# Side-chain replacements in a minibinder against the putative regulatory protein BCG9842_A0044

The target was the putative regulatory protein BCG9842_A0044 from Bacillaceae.

Target sequence: MNNNIHFVDIGFSNYVDAGKILTVNRPDSSPIKRSLQHAKEAGRFLDLTQGKKTRSIITQSSNTGLIFTASAVQTSTIMNRIRETEVKQSKRMAGKLIEKSVEVGNQ

Starting minibinder sequence: PSEEERQAAHVVRNLAAVLNRQLRRLRRRGDEDGPAGRPWRRAAILNMPYVLEIIQNIPSARSRRYLLRLFRRQFGRVIAALRQ

Here is the predicted structure of the unmutated complex.
């Protein structure tokens, strides 16, 4: 089991844990608009845009519930960065399995 | 320091900076104990455990100790404001 954390850059040296990302949404999407009003009132909304235009809303799981994060990075860029972490993780796991099979074969 | 440690340090510093900036604004306006202060208190109570959860998932025990020390320094004023 791999316990390494992988971060996704969401702009301005802000990072989110790739393993906690549930959705990446455009800020004008209808489902996200309804959820954001309630999230702001409940203190579950973080604005990490540094005052720039919001281009994405990221929903994350946590031990205390959903977290909504605003980012100035476009949804497509964030999705590409998520896919990059998944590819990197798959290659690392494949490498570990190959190393293990070589070790066993040499015993 | 590892890349994970650096990235997590950015999470700690940046989230604390957001909460501290909001607290300073509330205090300048005299709004800390009013209706505008309640969403801030909720956000602080929710985000500190979230940051600690991220620190907990860092593999290196040395990095976790450093990040916890950083957390206490960066969130010190937030914690004090919650306790008053």

All structures were predicted, and every binding outcome was computed from them rather than measured.

## Helix 2 and the contacts around target Y15

The predicted effect of P to V at position 39 on binding, judged against the starting design, was an improvement. In binder helix 2, proline had grazed target K40 and G43. Valine also brushed target E41, and binder Y50 gained packing against target Q60. Valine may have helped by supplying the backbone NH that proline lacks while adding little bulk. This variant became the parent, the design on which further replacements were made.

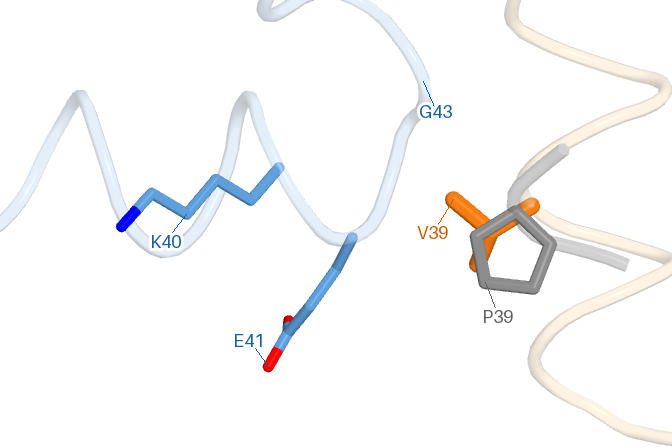
P to V at position 39 near target K40, E41 and G43, with the old side chain in gray, the new one in orange and target residues in blue. Dashes in these pictures mark polar contacts in a single prediction; some don't hold up in repeat predictions, and the text doesn't count them.

The computed outcome of Y to Q at position 50 for engagement of the target was a large loss. This helix 2 tyrosine had both hydrogen-bonded to and rested against target Q60, whereas the variant could not be placed reliably. Glutamine can form hydrogen bonds, but probably lacked the reach and surface of the ring.

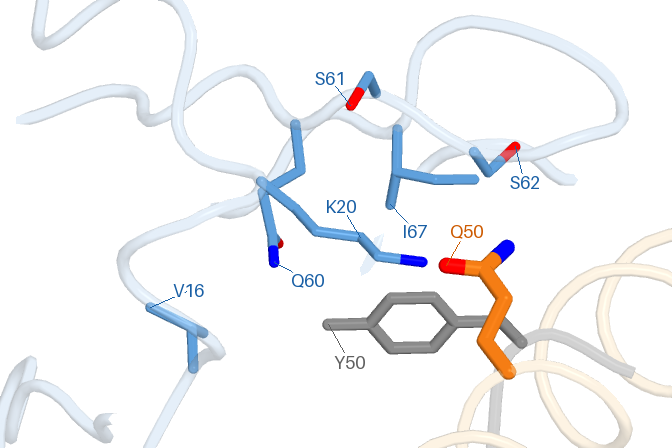
Y to Q at position 50, with target residues including K20, Q60 and I67.

Introduced into helix 1, H to Q at position 10 gave a predicted affinity that was roughly conserved. Glutamine lay against target S13 and Y15 as histidine had, suggesting that another polar residue of similar size could serve. The parent kept histidine.

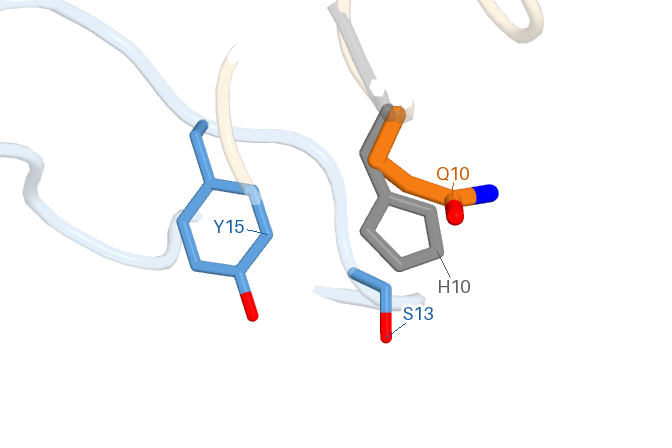
H to Q at position 10 beside target S13 and Y15.

When Y to L at position 50 was applied, modelled binding went down sharply. No dependable complex emerged. Leucine is hydrophobic but cannot reproduce the hydrogen bond to target Q60, so nonpolar bulk alone appeared insufficient.

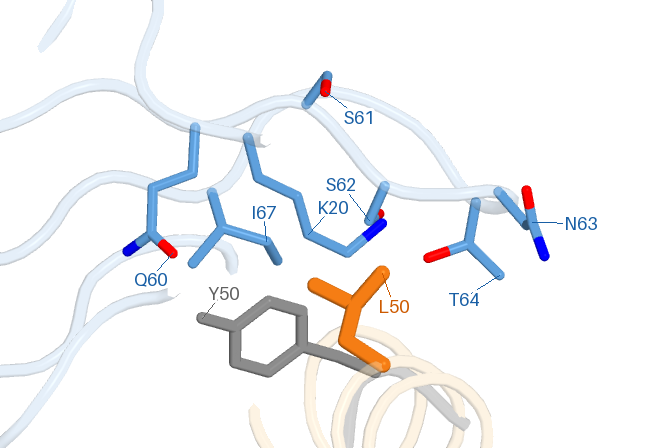
Y to L at position 50, overlaid on the parent's pose near target Q60, N63 and I67.

## Helix 1 from its N-terminal end to position 14

With E to G at position 4, the binder was predicted to grip the target worse. In the parent, glutamate had packed against target I5 and formed a salt bridge with target R92, while glycine only skimmed target F7. The missing side chain likely explained the decline, perhaps together with glycine's tendency to loosen helices.

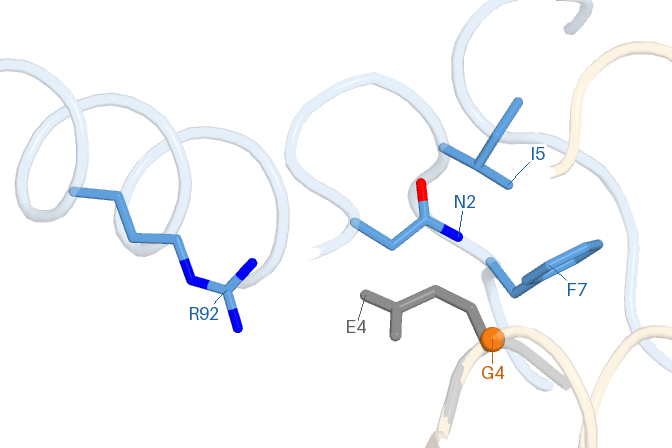
E to G at position 4, with target N2, I5, F7 and R92.

Judged against the parent, the computed effect of E to S at position 3 on binding was neutral. Glutamate had made only marginal contact with target K88, and serine made no persistent contact, consistent with a peripheral position. The replacement was not carried forward.

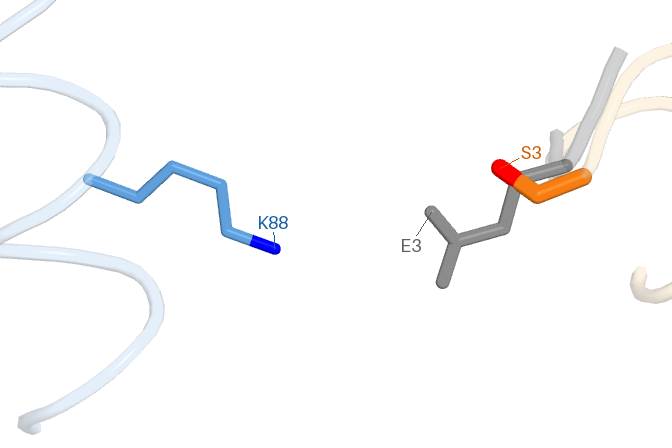
E to S at position 3 near target K88.

For target engagement, the predicted outcome of N to S at position 14 was a severe loss. Binder N14 had hydrogen-bonded to the backbone of target S13 and to target N14, against which it also packed. The serine variant had no well-defined placement, plausibly because a short hydroxyl side chain could not bridge both partners.

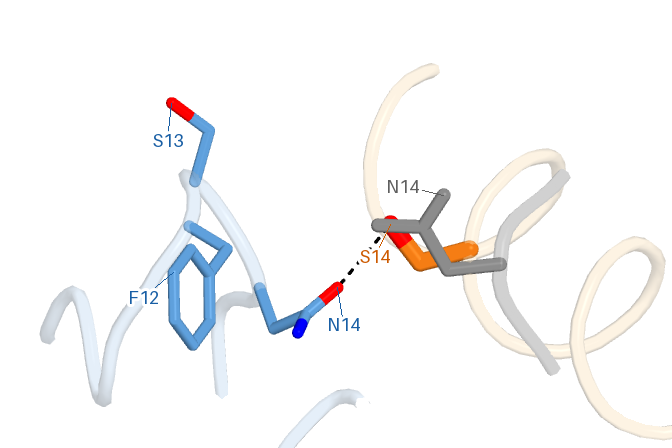
N to S at binder position 14, with target F12, S13 and N14.

## Helix 2 opposite target K40 to G43

Placed in the binder, R to W at position 42 gave a modelled affinity that was compromised. Arginine had hydrogen-bonded to the backbone of target E41 and leaned on target A42. Tryptophan made only glancing contact with target A42 and G43. Binder Y50 gained packing against target K20, apparently too little to offset the lost bond.

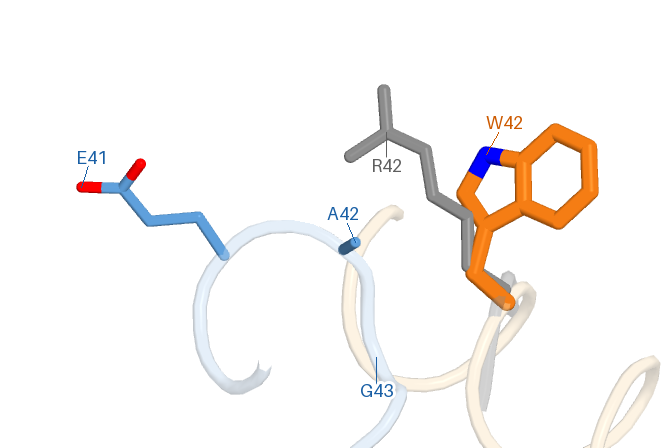
R to W at position 42 beside target E41, A42 and G43.

When V to W at position 39 was applied, predicted binding fell steeply. Valine had sat lightly against target K40, E41 and G43, but the variant yielded no trustworthy arrangement. The large indole may not have fitted so close to the target.

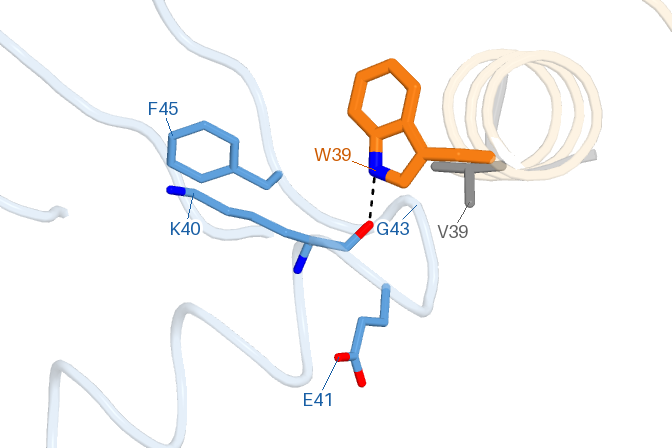
V to W at position 39, with target K40, E41, G43 and F45.

With R to E at position 42, the binder was expected to hold the target far less well. Its placement was uncertain, leaving no new contacts to examine. Glutamate cannot donate arginine's hydrogen bond to the backbone of target E41, and its charge may have been repelled by that acidic residue.

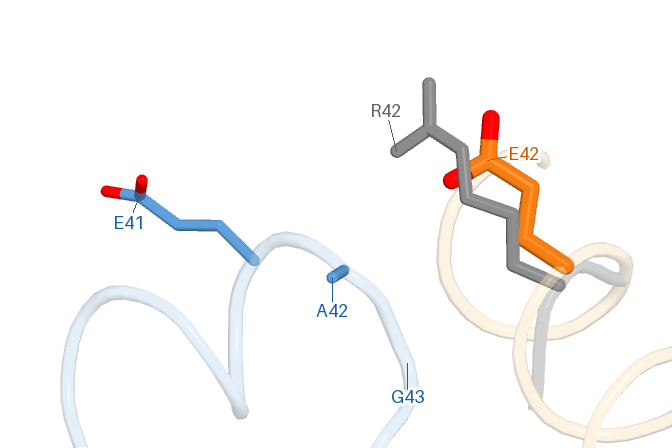
R to E at position 42, overlaid on the parent's pose near target E41, A42 and G43.

## Helix 1 along target F7, S13 to Y15 and L46

The modelled effect of H to F at position 10 on binding, relative to the parent, was a large reduction. Histidine had rested on target S13 and Y15, whereas phenylalanine gave no reliable complex. Since glutamine had been tolerated, polarity seemed to matter more here than an aromatic ring.

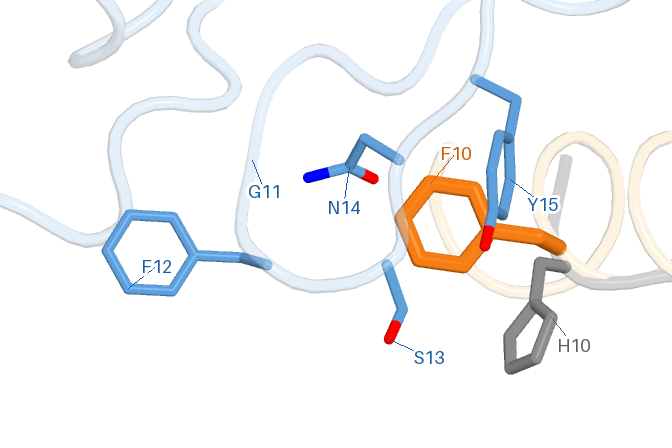
H to F at position 10, superposed on the parent's pose beside target G11 to Y15.

The outcome of N to H at position 14 for predicted engagement was a heavy loss. The variant could not be positioned with confidence. Although polar, the larger imidazole probably could not match the geometry of asparagine's bonds to target S13 and N14.

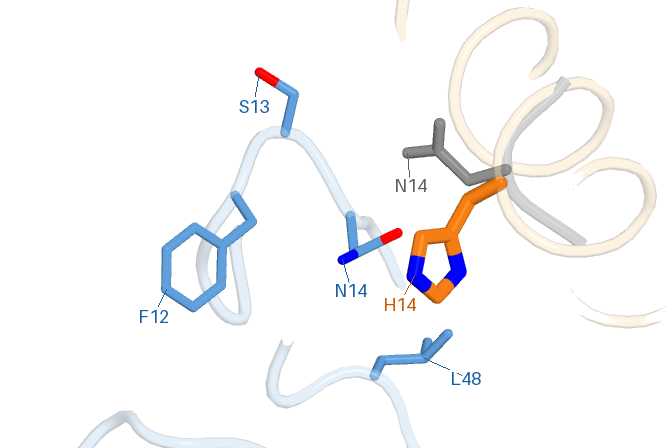
N to H at binder position 14, superposed on the parent's pose near target F12, S13, N14 and L48.

Introduced into the binder, L to I at position 15 gave a computed affinity that was improved. Both isomers packed against target L46, and binder E53 lost a hydrogen bond to target N63, so the contacts did not explain the gain. This variant, carrying V39 and I15, became the parent.

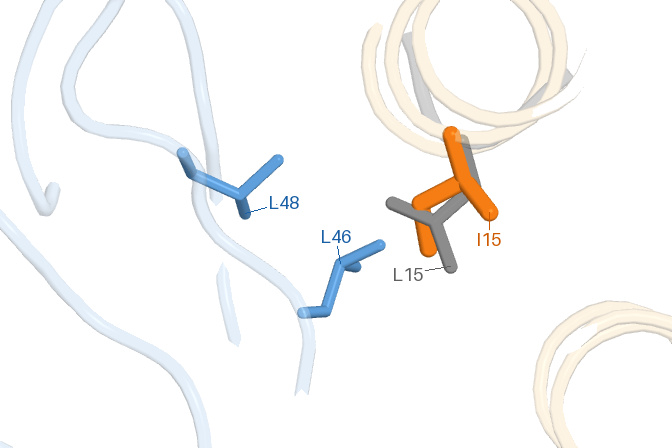
L to I at position 15 beside target L46 and L48.

When Q to E at position 7 was applied, expected binding dropped markedly. Glutamate lay against target F7 and Y15 just as glutamine had, although binder Y50 lost its packing on target Q60. With shape nearly unchanged, the cost may have come from partly burying a charge or removing the amide's hydrogen-bond donor.

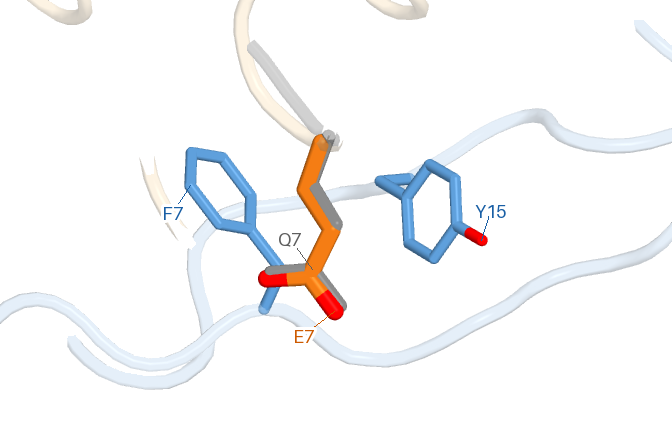
Q to E at position 7, with target F7 and Y15.

## Polar and nonpolar contacts across both helices

With Y to K at position 50, the binder's predicted grip on the target was much worse. No credible pose replaced the one in which tyrosine had engaged target Q60. As with glutamine and leucine, the likely deficit was a rigid ring bearing a hydrogen-bonding tip.

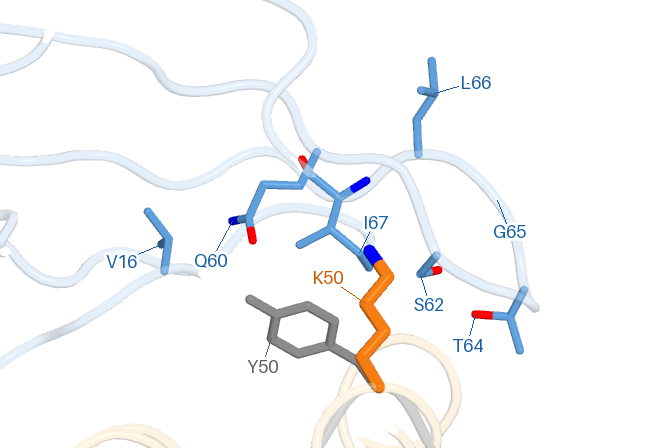
Y to K at position 50, overlaid on the parent's pose near target V16, Q60 and I67.

Against the parent, the calculated effect of N to D at position 14 on binding was a major reduction. The model did not settle on a convincing complex. Aspartate matches asparagine in size but exchanges the amide NH2 for a charged oxygen, suggesting that the bonds to target S13 and N14 depended on a precisely placed neutral donor.

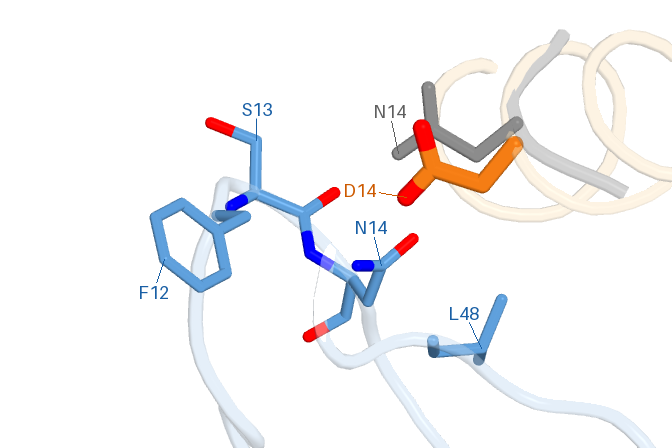
N to D at binder position 14, overlaid on the parent's pose near target F12, S13, N14 and L48.

The predicted outcome of L to I at binder position 46 for engagement of the target was an improvement. This helix 2 leucine had packed against target R44 alone. Isoleucine kept that contact, added target G43 and I67, and made a backbone hydrogen bond to target T64. Branching nearer the backbone may have seated the helix more snugly between these target loops. The variant became the parent.

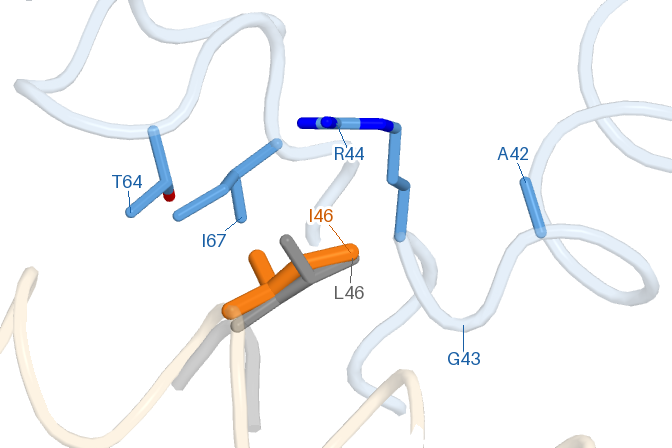
L to I at binder position 46, with target A42, G43, R44, T64 and I67.

Placed in helix 1, Q to I at position 7 gave a predicted affinity that was badly compromised. Isoleucine retained glutamine's packing against target F7 and Y15, so the contacts offered no explanation. Together with the glutamate variant, this suggested a preference for a neutral amide despite the aromatic surroundings.

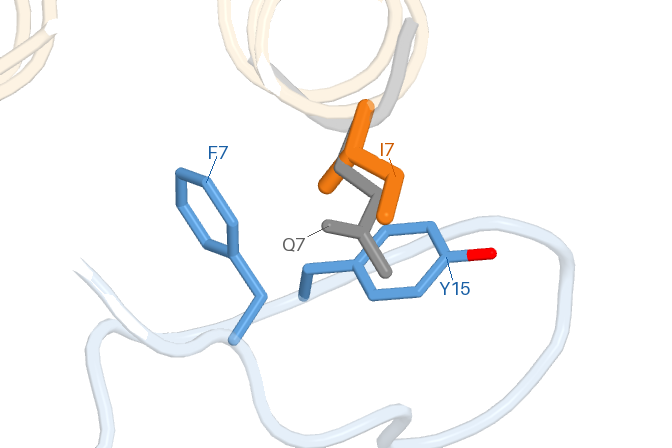
Q to I at position 7 beside target F7 and Y15.

## The interface as a whole

The best design combined P to V at position 39, L to I at position 15 and L to I at position 46. Its predicted binding was far better than that of the starting design, and its interface was modelled with confidence.

Final sequence: PSEEERQAAHVVRNIAAVLNRQLRRLRRRGDEDGPAGRVWRRAAIINMPYVLEIIQNIPSARSRRYLLRLFRRQFGRVIAALRQ

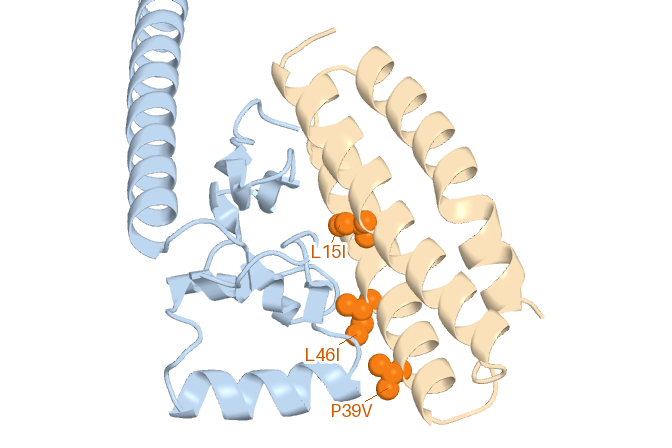
The whole final complex, with the target in pale blue, the binder in pale orange and side chains that differ from the start as orange spheres.

On helix 1, the predictions favored neutral polar side chains: asparagine at position 14 to bridge target S13 and N14, glutamine at position 7 against target F7 and Y15, and histidine or glutamine at position 10. Isoleucine was preferred to leucine at position 15, facing target L46, and glutamate to glycine at position 4, while position 3 tolerated serine.

On helix 2, they favored tyrosine at position 50 for target Q60, arginine at position 42 for the backbone of target E41, and β-branched residues at positions 39 and 46. Binder V11, E53 and I54 also contacted the target but were not varied. The predictions argued against acidic residues at positions 7, 14 and 42, bulky aromatics at positions 10, 39 and 42, isoleucine at position 7, and every replacement tried for binder N14 or Y50. Overall, they favored preserving the polar anchors while making modest changes to the shape of nearby nonpolar side chains.